# A minibinder against a Kitasatospora RapZ C-terminal domain

The target is a RapZ C-terminal domain-containing protein from Kitasatospora, and the sequence used here may be one domain of it.

Target sequence: MRPTINIISLGLGHAPAPRTDVPVIDMRPFRDPHVTPDMRNRTALDDDITTHVLNTPGVREHLDAAVAEIVSYATGPGRHQDTITVVTACVGGRHRAPAAAWRIGALLSNKGWDVNVDHRDLHRPVIER

The starting design, a helical minibinder of 91 residues: MEKLLKKIFKAGKKNKGSRRYKFYKKQFKKSPEDEQVMVLFSFIVETYDQAGKEIGITEKDVIELLKFLSKIYKSGDKEELEKYKKLFLED

Predicted starting complex, target first:
């Protein structure tokens, strides 16, 4: 029986990450939507944040690499574990980290893995910016 | 916008997308409303990534569609939002 993959999205500004079976998938380097002038006046639940995160140069490659690493672990060293813990992170845990978790979860599900996604900090107040 | 949303949801539910749709549907059903909106955003973006070229949808179309849903959510128009939640959950 293959491991269940538990993906936790979180904001490092709220609390540190739990132990993980693969390195934390850190989204902080993948830029603030405010890089484009058109996006400056948008709020925290604006649609453009999700689109911008996934279309930011390097993000898709970063997430594809993360999926490959998760699968390698799950079929190798971790193959007998009941669960594998994966973390996606940004500062606030409301945009970049959840978007990354959804994409990784969808990619793994397409490959036939049993995946759970939990957004630790999505419901927390917006971190001051 | 409704016609565009129907098109992308239809594409995301078919063929290679059916496992992805099952994943998002599972997450959608266990989530509170703001997470459900995020699920819809993610499903739309992922469907665009996988099938956008085939169904003639551009990145600009996706941005406008997400703006449309975001506006409905922020407005508090519960009846309108439920219409698109229902559309997502069908089939």

The site spans a target helix running through W102, R103, A106 and N110, the neighboring strand from V115 to H119, and a largely helical stretch from T43 to R60. Loops bearing R94, L122 and H123 border it. All structures and changes in binding here come from computational modelling of the interface, not from measurement. Each variant is built on, and compared with, the best design so far. Mutations are always in the binder.

## The bordering loops and the W102 helix

D34E+L66I is predicted to be tolerated. In binder helix 3, D34 hydrogen bonds to target H123, whereas the longer E34 forms a salt bridge with target R94. In helix 4, L66 grazes target T51 and I66 finds no steady partner. One polar contact seems to substitute for another, and the starting design stays.

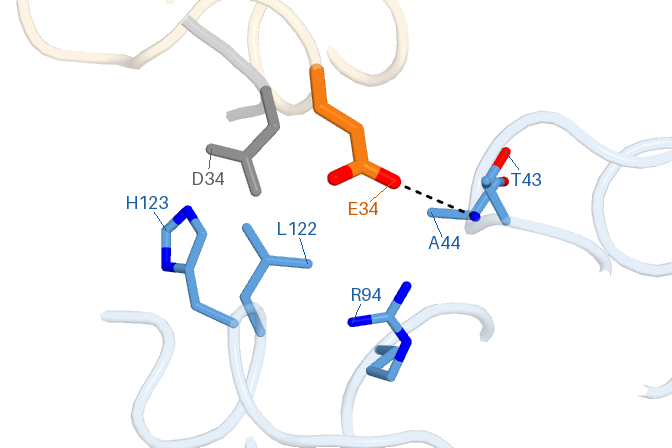
D34E near target R94, L122 and H123, with the old side chain gray, the new one orange and target residues blue. Here and below, any dashes link polar atoms that lie close in one sampled model; a bond that most other predictions lack is treated as absent in the text.

R20V, in helix 2, is predicted to be advantageous. The arginine lies against target A106, while the valine rests on target N110. Binder R19 also gains packing on target G112, and binder Q27 a hydrogen bond to the backbone of target V117. A compact side chain may let the helix settle better. V20 is carried forward.

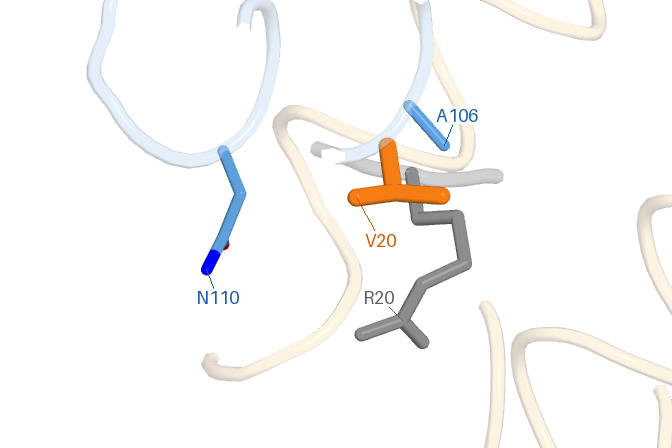
R20V beside target A106 and N110.

The prediction for Y24F+V39I is advantageous. Position 24 in helix 2 still packs on target W102 and A106, and position 39 in helix 3 still packs on W102. Dropping a hydroxyl and adding a methyl group plausibly suits this nonpolar surface, but the unchanged partners do not explain the gain or show which mutation supplies it. Both are kept.

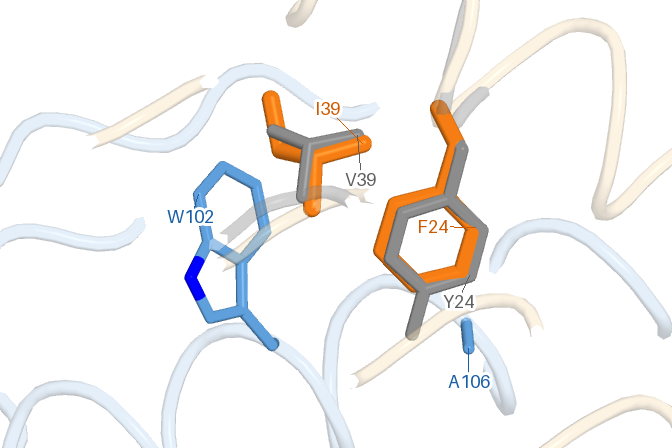
Y24F+V39I with target W102 and A106.

## The N110 end of the helix

R19N+E46S is predicted to be damaging. R19, in helix 2, packs on target N110 and G112 and hydrogen bonds to the N110 backbone, while the shorter N19 only brushes this area. In helix 3, S46 gives up the salt bridge that E46 makes with target R103. Either loss could account for the drop, and the variant is set aside.

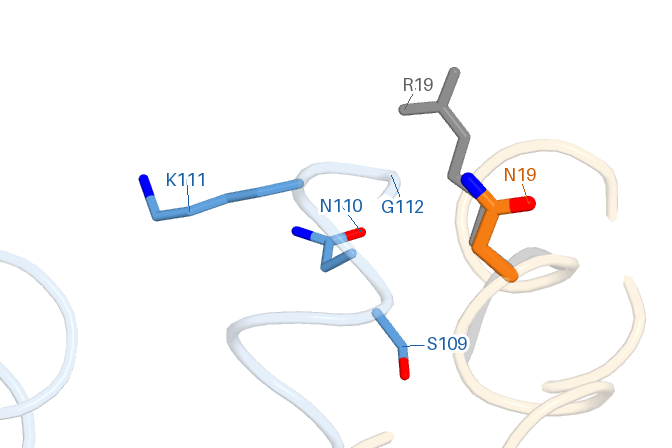
R19N near target S109, N110 and G112.

R19T+Q50N is likewise predicted to be damaging. T19 makes a backbone hydrogen bond with target S109 but lacks the arginine's hold on N110 and G112. In helix 3, Q50 has only a faint contact with target N110, and N50 has no steady one. The richer contacts of R19 make it the likelier loss, though this is not isolated. Neither mutation is kept.

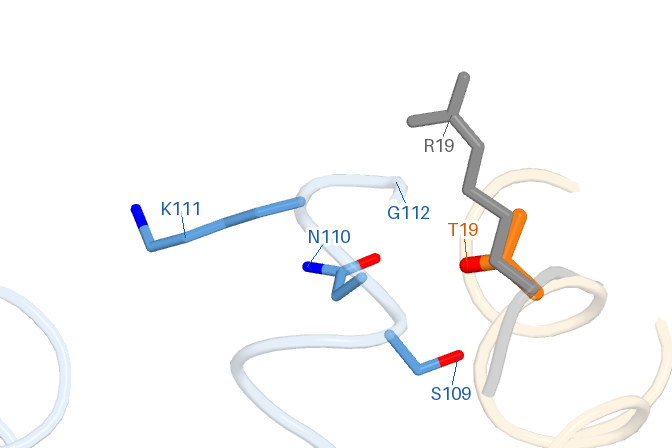
R19T with target S109, N110 and G112.

## The stretch around L45 and D47

On its own, L66N is predicted to be tolerated. L66 by now lies against target D47, and the asparagine only skims target T51. A leucine beside a carboxylate probably contributes little, which would make it cheap to replace. The best design so far is unchanged.

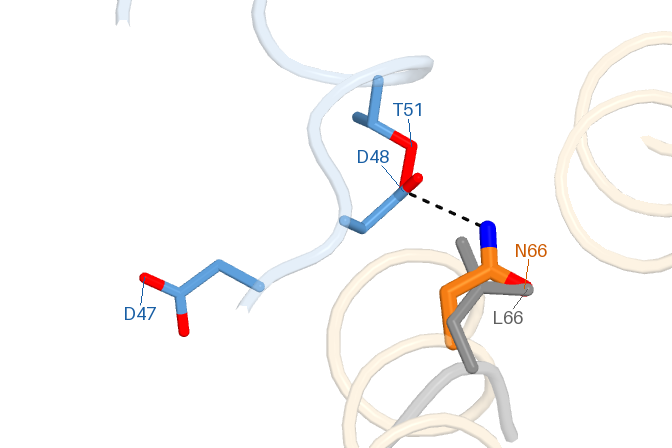
L66N near target D47, D48 and T51.

F41R, in helix 3, is also predicted to be tolerated. The phenylalanine packs on target L45 and D47. The arginine keeps the L45 contact and hydrogen bonds to the backbone of target A44, L45 and D47. These bonds may only repay the lost ring packing and the cost of shedding water. F41 stays.

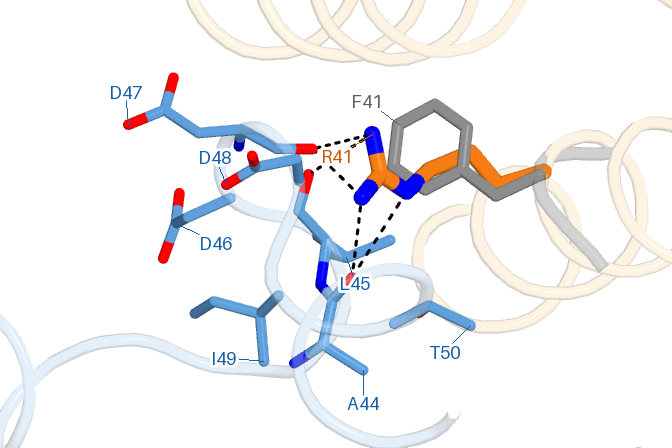
F41R beside target A44, L45 and D47.

For D34H+F41L, the predicted effect is damaging. D34 packs on target L45 and H123 and hydrogen bonds to the latter, while H34 rests on target L122 instead. L41 keeps target L45 but loses D47. Binder M38 gains packing on target W102, evidently without making up the difference. The cause cannot be assigned to either mutation, and both are dropped.

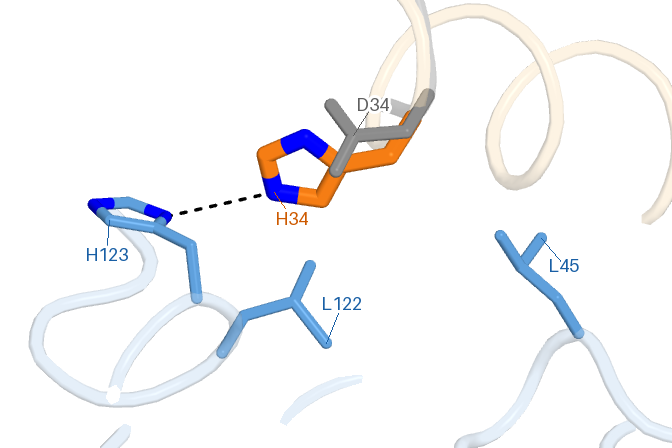
D34H with target L45, L122 and H123.

## The groove beside W102 and its flanks

F23L is predicted to be severely damaging. From helix 2, F23 fills a groove between the target's helix and strand, touching W102, G105, A106, S109, V115 and V117. Leucine reaches only W102, G105 and V115, and binder R19, V20 and F24 lose contacts too. Hydrophobicity alone appears insufficient: the broad ring probably seats the whole helix. F23 is retained.

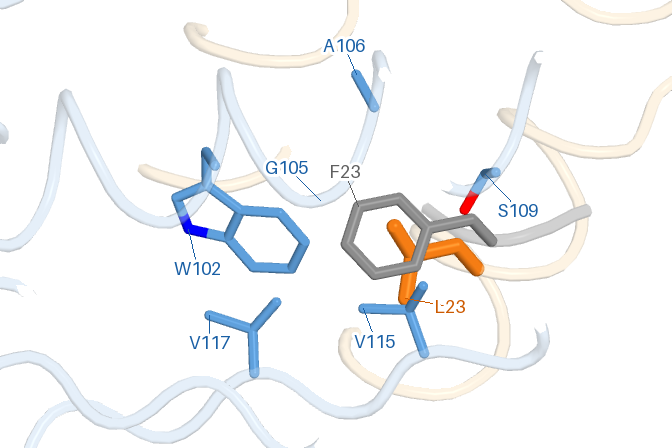
F23L among target W102, G105, A106, S109, V115 and V117.

Together, F41N+L66N are predicted to be advantageous. N41 gives up the ring's packing on target L45 and D47 and just grazes T50, while N66 moves from D47 to pack on T51. Elsewhere, binder E35 gains target H119 and binder M38 gains W102. Removing hydrophobic bulk near the acidic D47 may let the helices sit better. L66N alone made no clear difference, so the gain needs F41N, by itself or in combination. Both are carried forward.

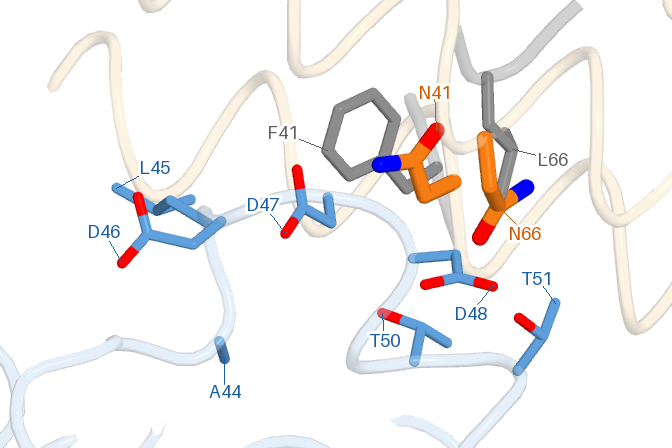
F41N+L66N near target L45, D47, T50 and T51.

F23Q+V37M is predicted to be heavily damaging. The model cannot place this variant on the target with confidence, so its contacts are unknown. V37, in helix 3, has no steady target partner to lose, whereas F23 fills the groove. Given the F23L result, a polar glutamine in that largely nonpolar space is the likelier cause. The variant is discarded.

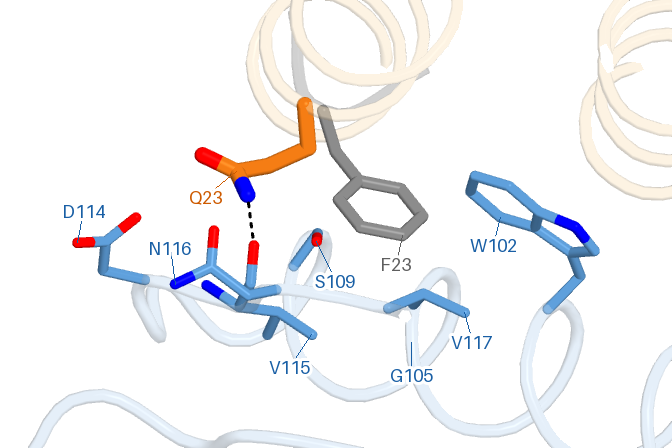
F23Q with target W102, G105, V115 and V117.

With F24V+Q27R, the prediction is again severely damaging, and no reliable bound arrangement emerges. Before the change, F24 covers target W102 and A106, and Q27, also in helix 2, packs on W102 and V117 and hydrogen bonds to the V117 backbone. Valine may be too small, or arginine too long for its slot. Neither is kept.

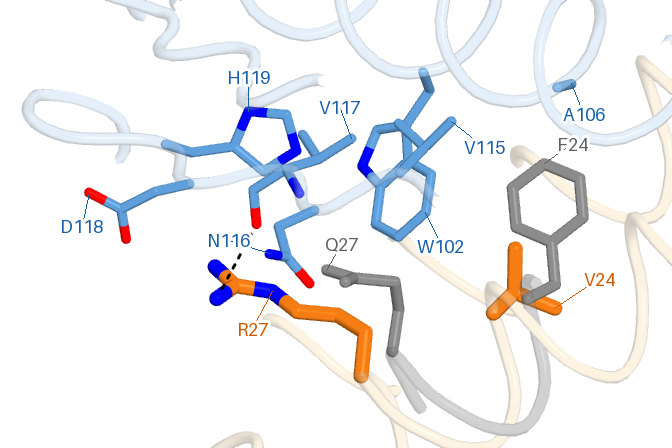
F24V+Q27R near target W102, A106 and V117.

## The turn at G112 and the adjoining strand

R19E+K30N is predicted to be damaging. E19 merely brushes target S109 and N110, without the arginine's backbone hydrogen bond. In helix 2, N30 loses the hydrogen bond from K30 to target N116. Exposed carbonyls at the end of a helix generally suit a positive donor better than an acid, though K30N may share the blame. The best design so far stands.

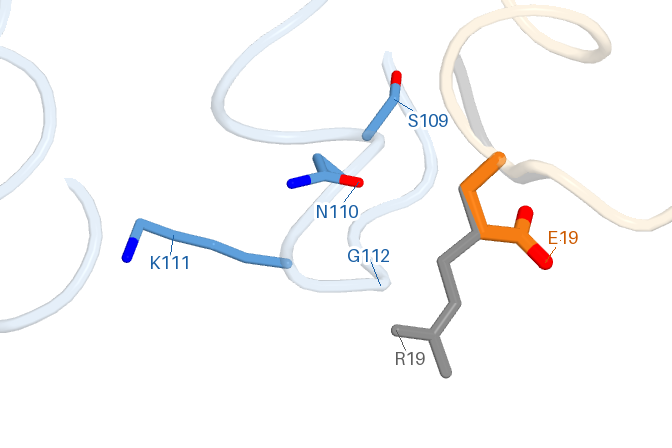
R19E beside target S109, N110 and G112.

The effect of R19D+S42T is predicted to be strongly damaging. D19 makes only glancing contacts around target N110. In helix 3, T42 keeps the serine's contact with target W102 and adds T50, but binder F23 and Q27 both lose W102. The extra methyl group might crowd the tryptophan, or the short acid might unseat helix 2. Both mutations are dropped.

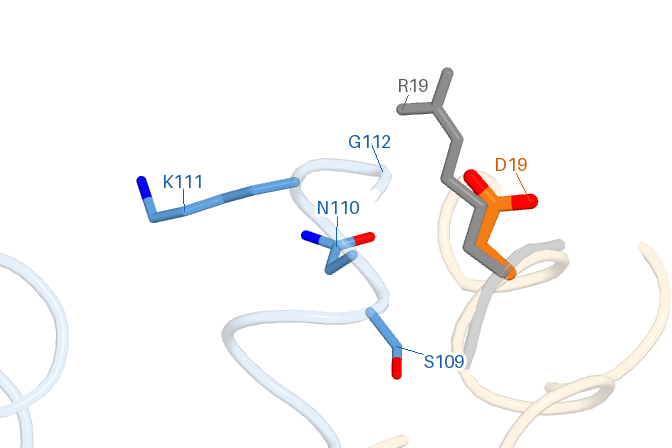
R19D near target S109, N110 and G112.

## The pocket by P98 and the outer edges

M38F+Q50E, both in helix 3, is predicted to be tolerated. M38 sits among target A44, L45, P98, W102 and L122, and phenylalanine occupies the same pocket, exchanging L45 for H119. Position 50 still only grazes target N110. The pocket seems to accept either large nonpolar side chain, and the variant is not adopted.

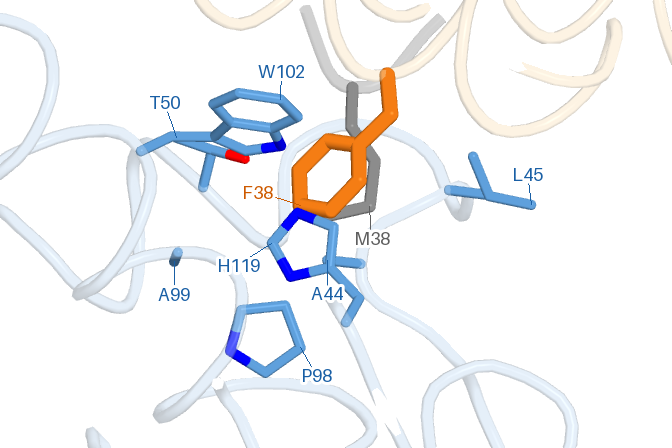
M38F among target A44, L45, P98, W102 and H119.

D34K+E59W is predicted to be advantageous. K34 gives up the aspartate's contacts with target L45 and H123 and sits near the like-charged R94, which looks unfavorable. In helix 4, E59 has no steady partner, whereas W59 packs on target T51 and N55 and hydrogen bonds to N55. Binder K74 also gains a hydrogen bond to the backbone of target T43. The indole is the more plausible source of the gain, but it is not tested alone. Both mutations are carried forward.

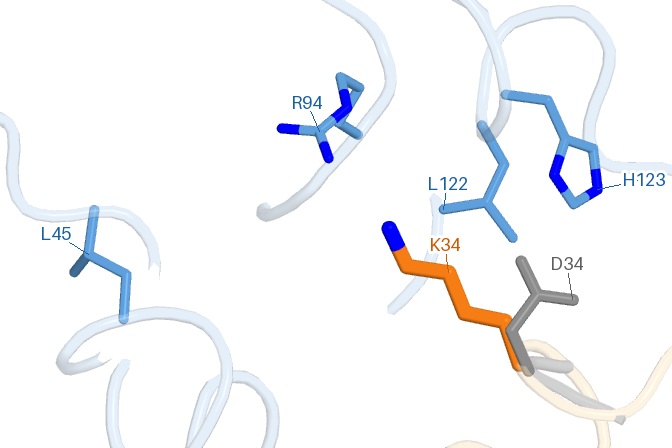
D34K with target L45, R94, L122 and H123.

F24L+I63V is predicted to be tolerated. L24 keeps target W102 but loses A106, and in helix 4, V63 rests on target T51 as isoleucine does. Other contacts shift in both directions. Position 24 therefore seems not to require a ring. The variant is not adopted.

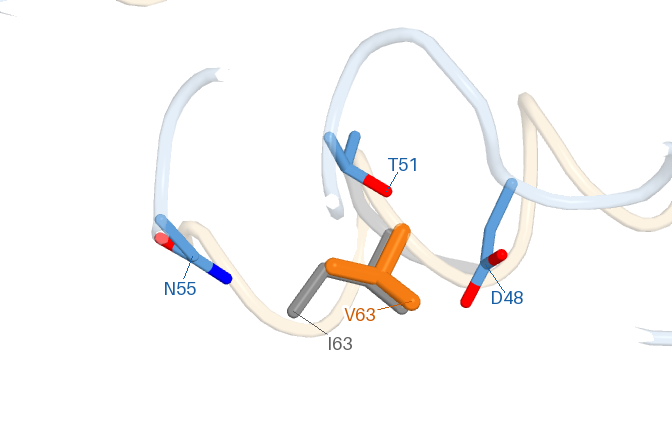
I63V near target D48, T51 and N55.

## The interface as a whole

The best design overall carries R20V+Y24F+D34K+V39I+F41N+E59W+L66N. It is predicted to bind far better than the starting design, with a confidently modelled interface.

Final sequence: MEKLLKKIFKAGKKNKGSRVYKFFKKQFKKSPEKEQVMILNSFIVETYDQAGKEIGITWKDVIELNKFLSKIYKSGDKEELEKYKKLFLED

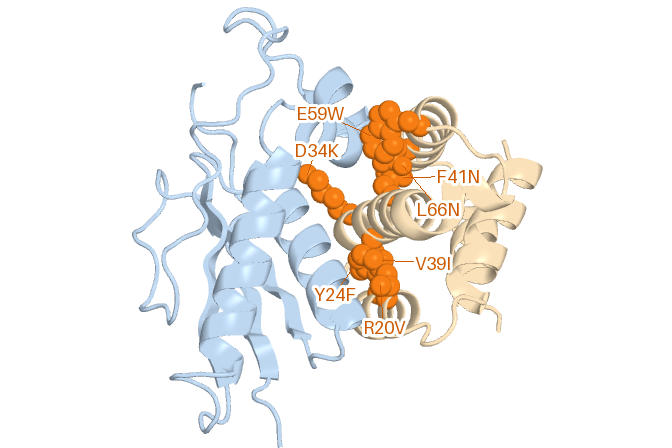
The final complex, with the target pale blue, the binder pale orange and side chains that differ from the start as orange spheres.

The predictions favor a nonpolar core around target W102. Binder F23 fills the adjacent groove, supported by F24 or a leucine there, I39, and methionine or phenylalanine at 38. A compact valine suits position 20, and the small S42 lies against W102.

Around this core, they favor keeping binder R19 at target N110 and G112, and Q27 bonded to the target strand. Binder K26 pairs with target D114, and the acidic E46 and D49 pair with target R103, D49 also reaching R60, although these salt bridges are not tested individually. Along the target stretch from D47 to N55, the favored combination is small polar side chains at binder 41 and 66 with tryptophan at 59.

The clearest thing to avoid is shrinking F23. The predictions also disfavor F24V+Q27R, D34H+F41L and every variant with a shorter or acidic side chain at 19, especially R19D+S42T, though in each case a second mutation may share responsibility.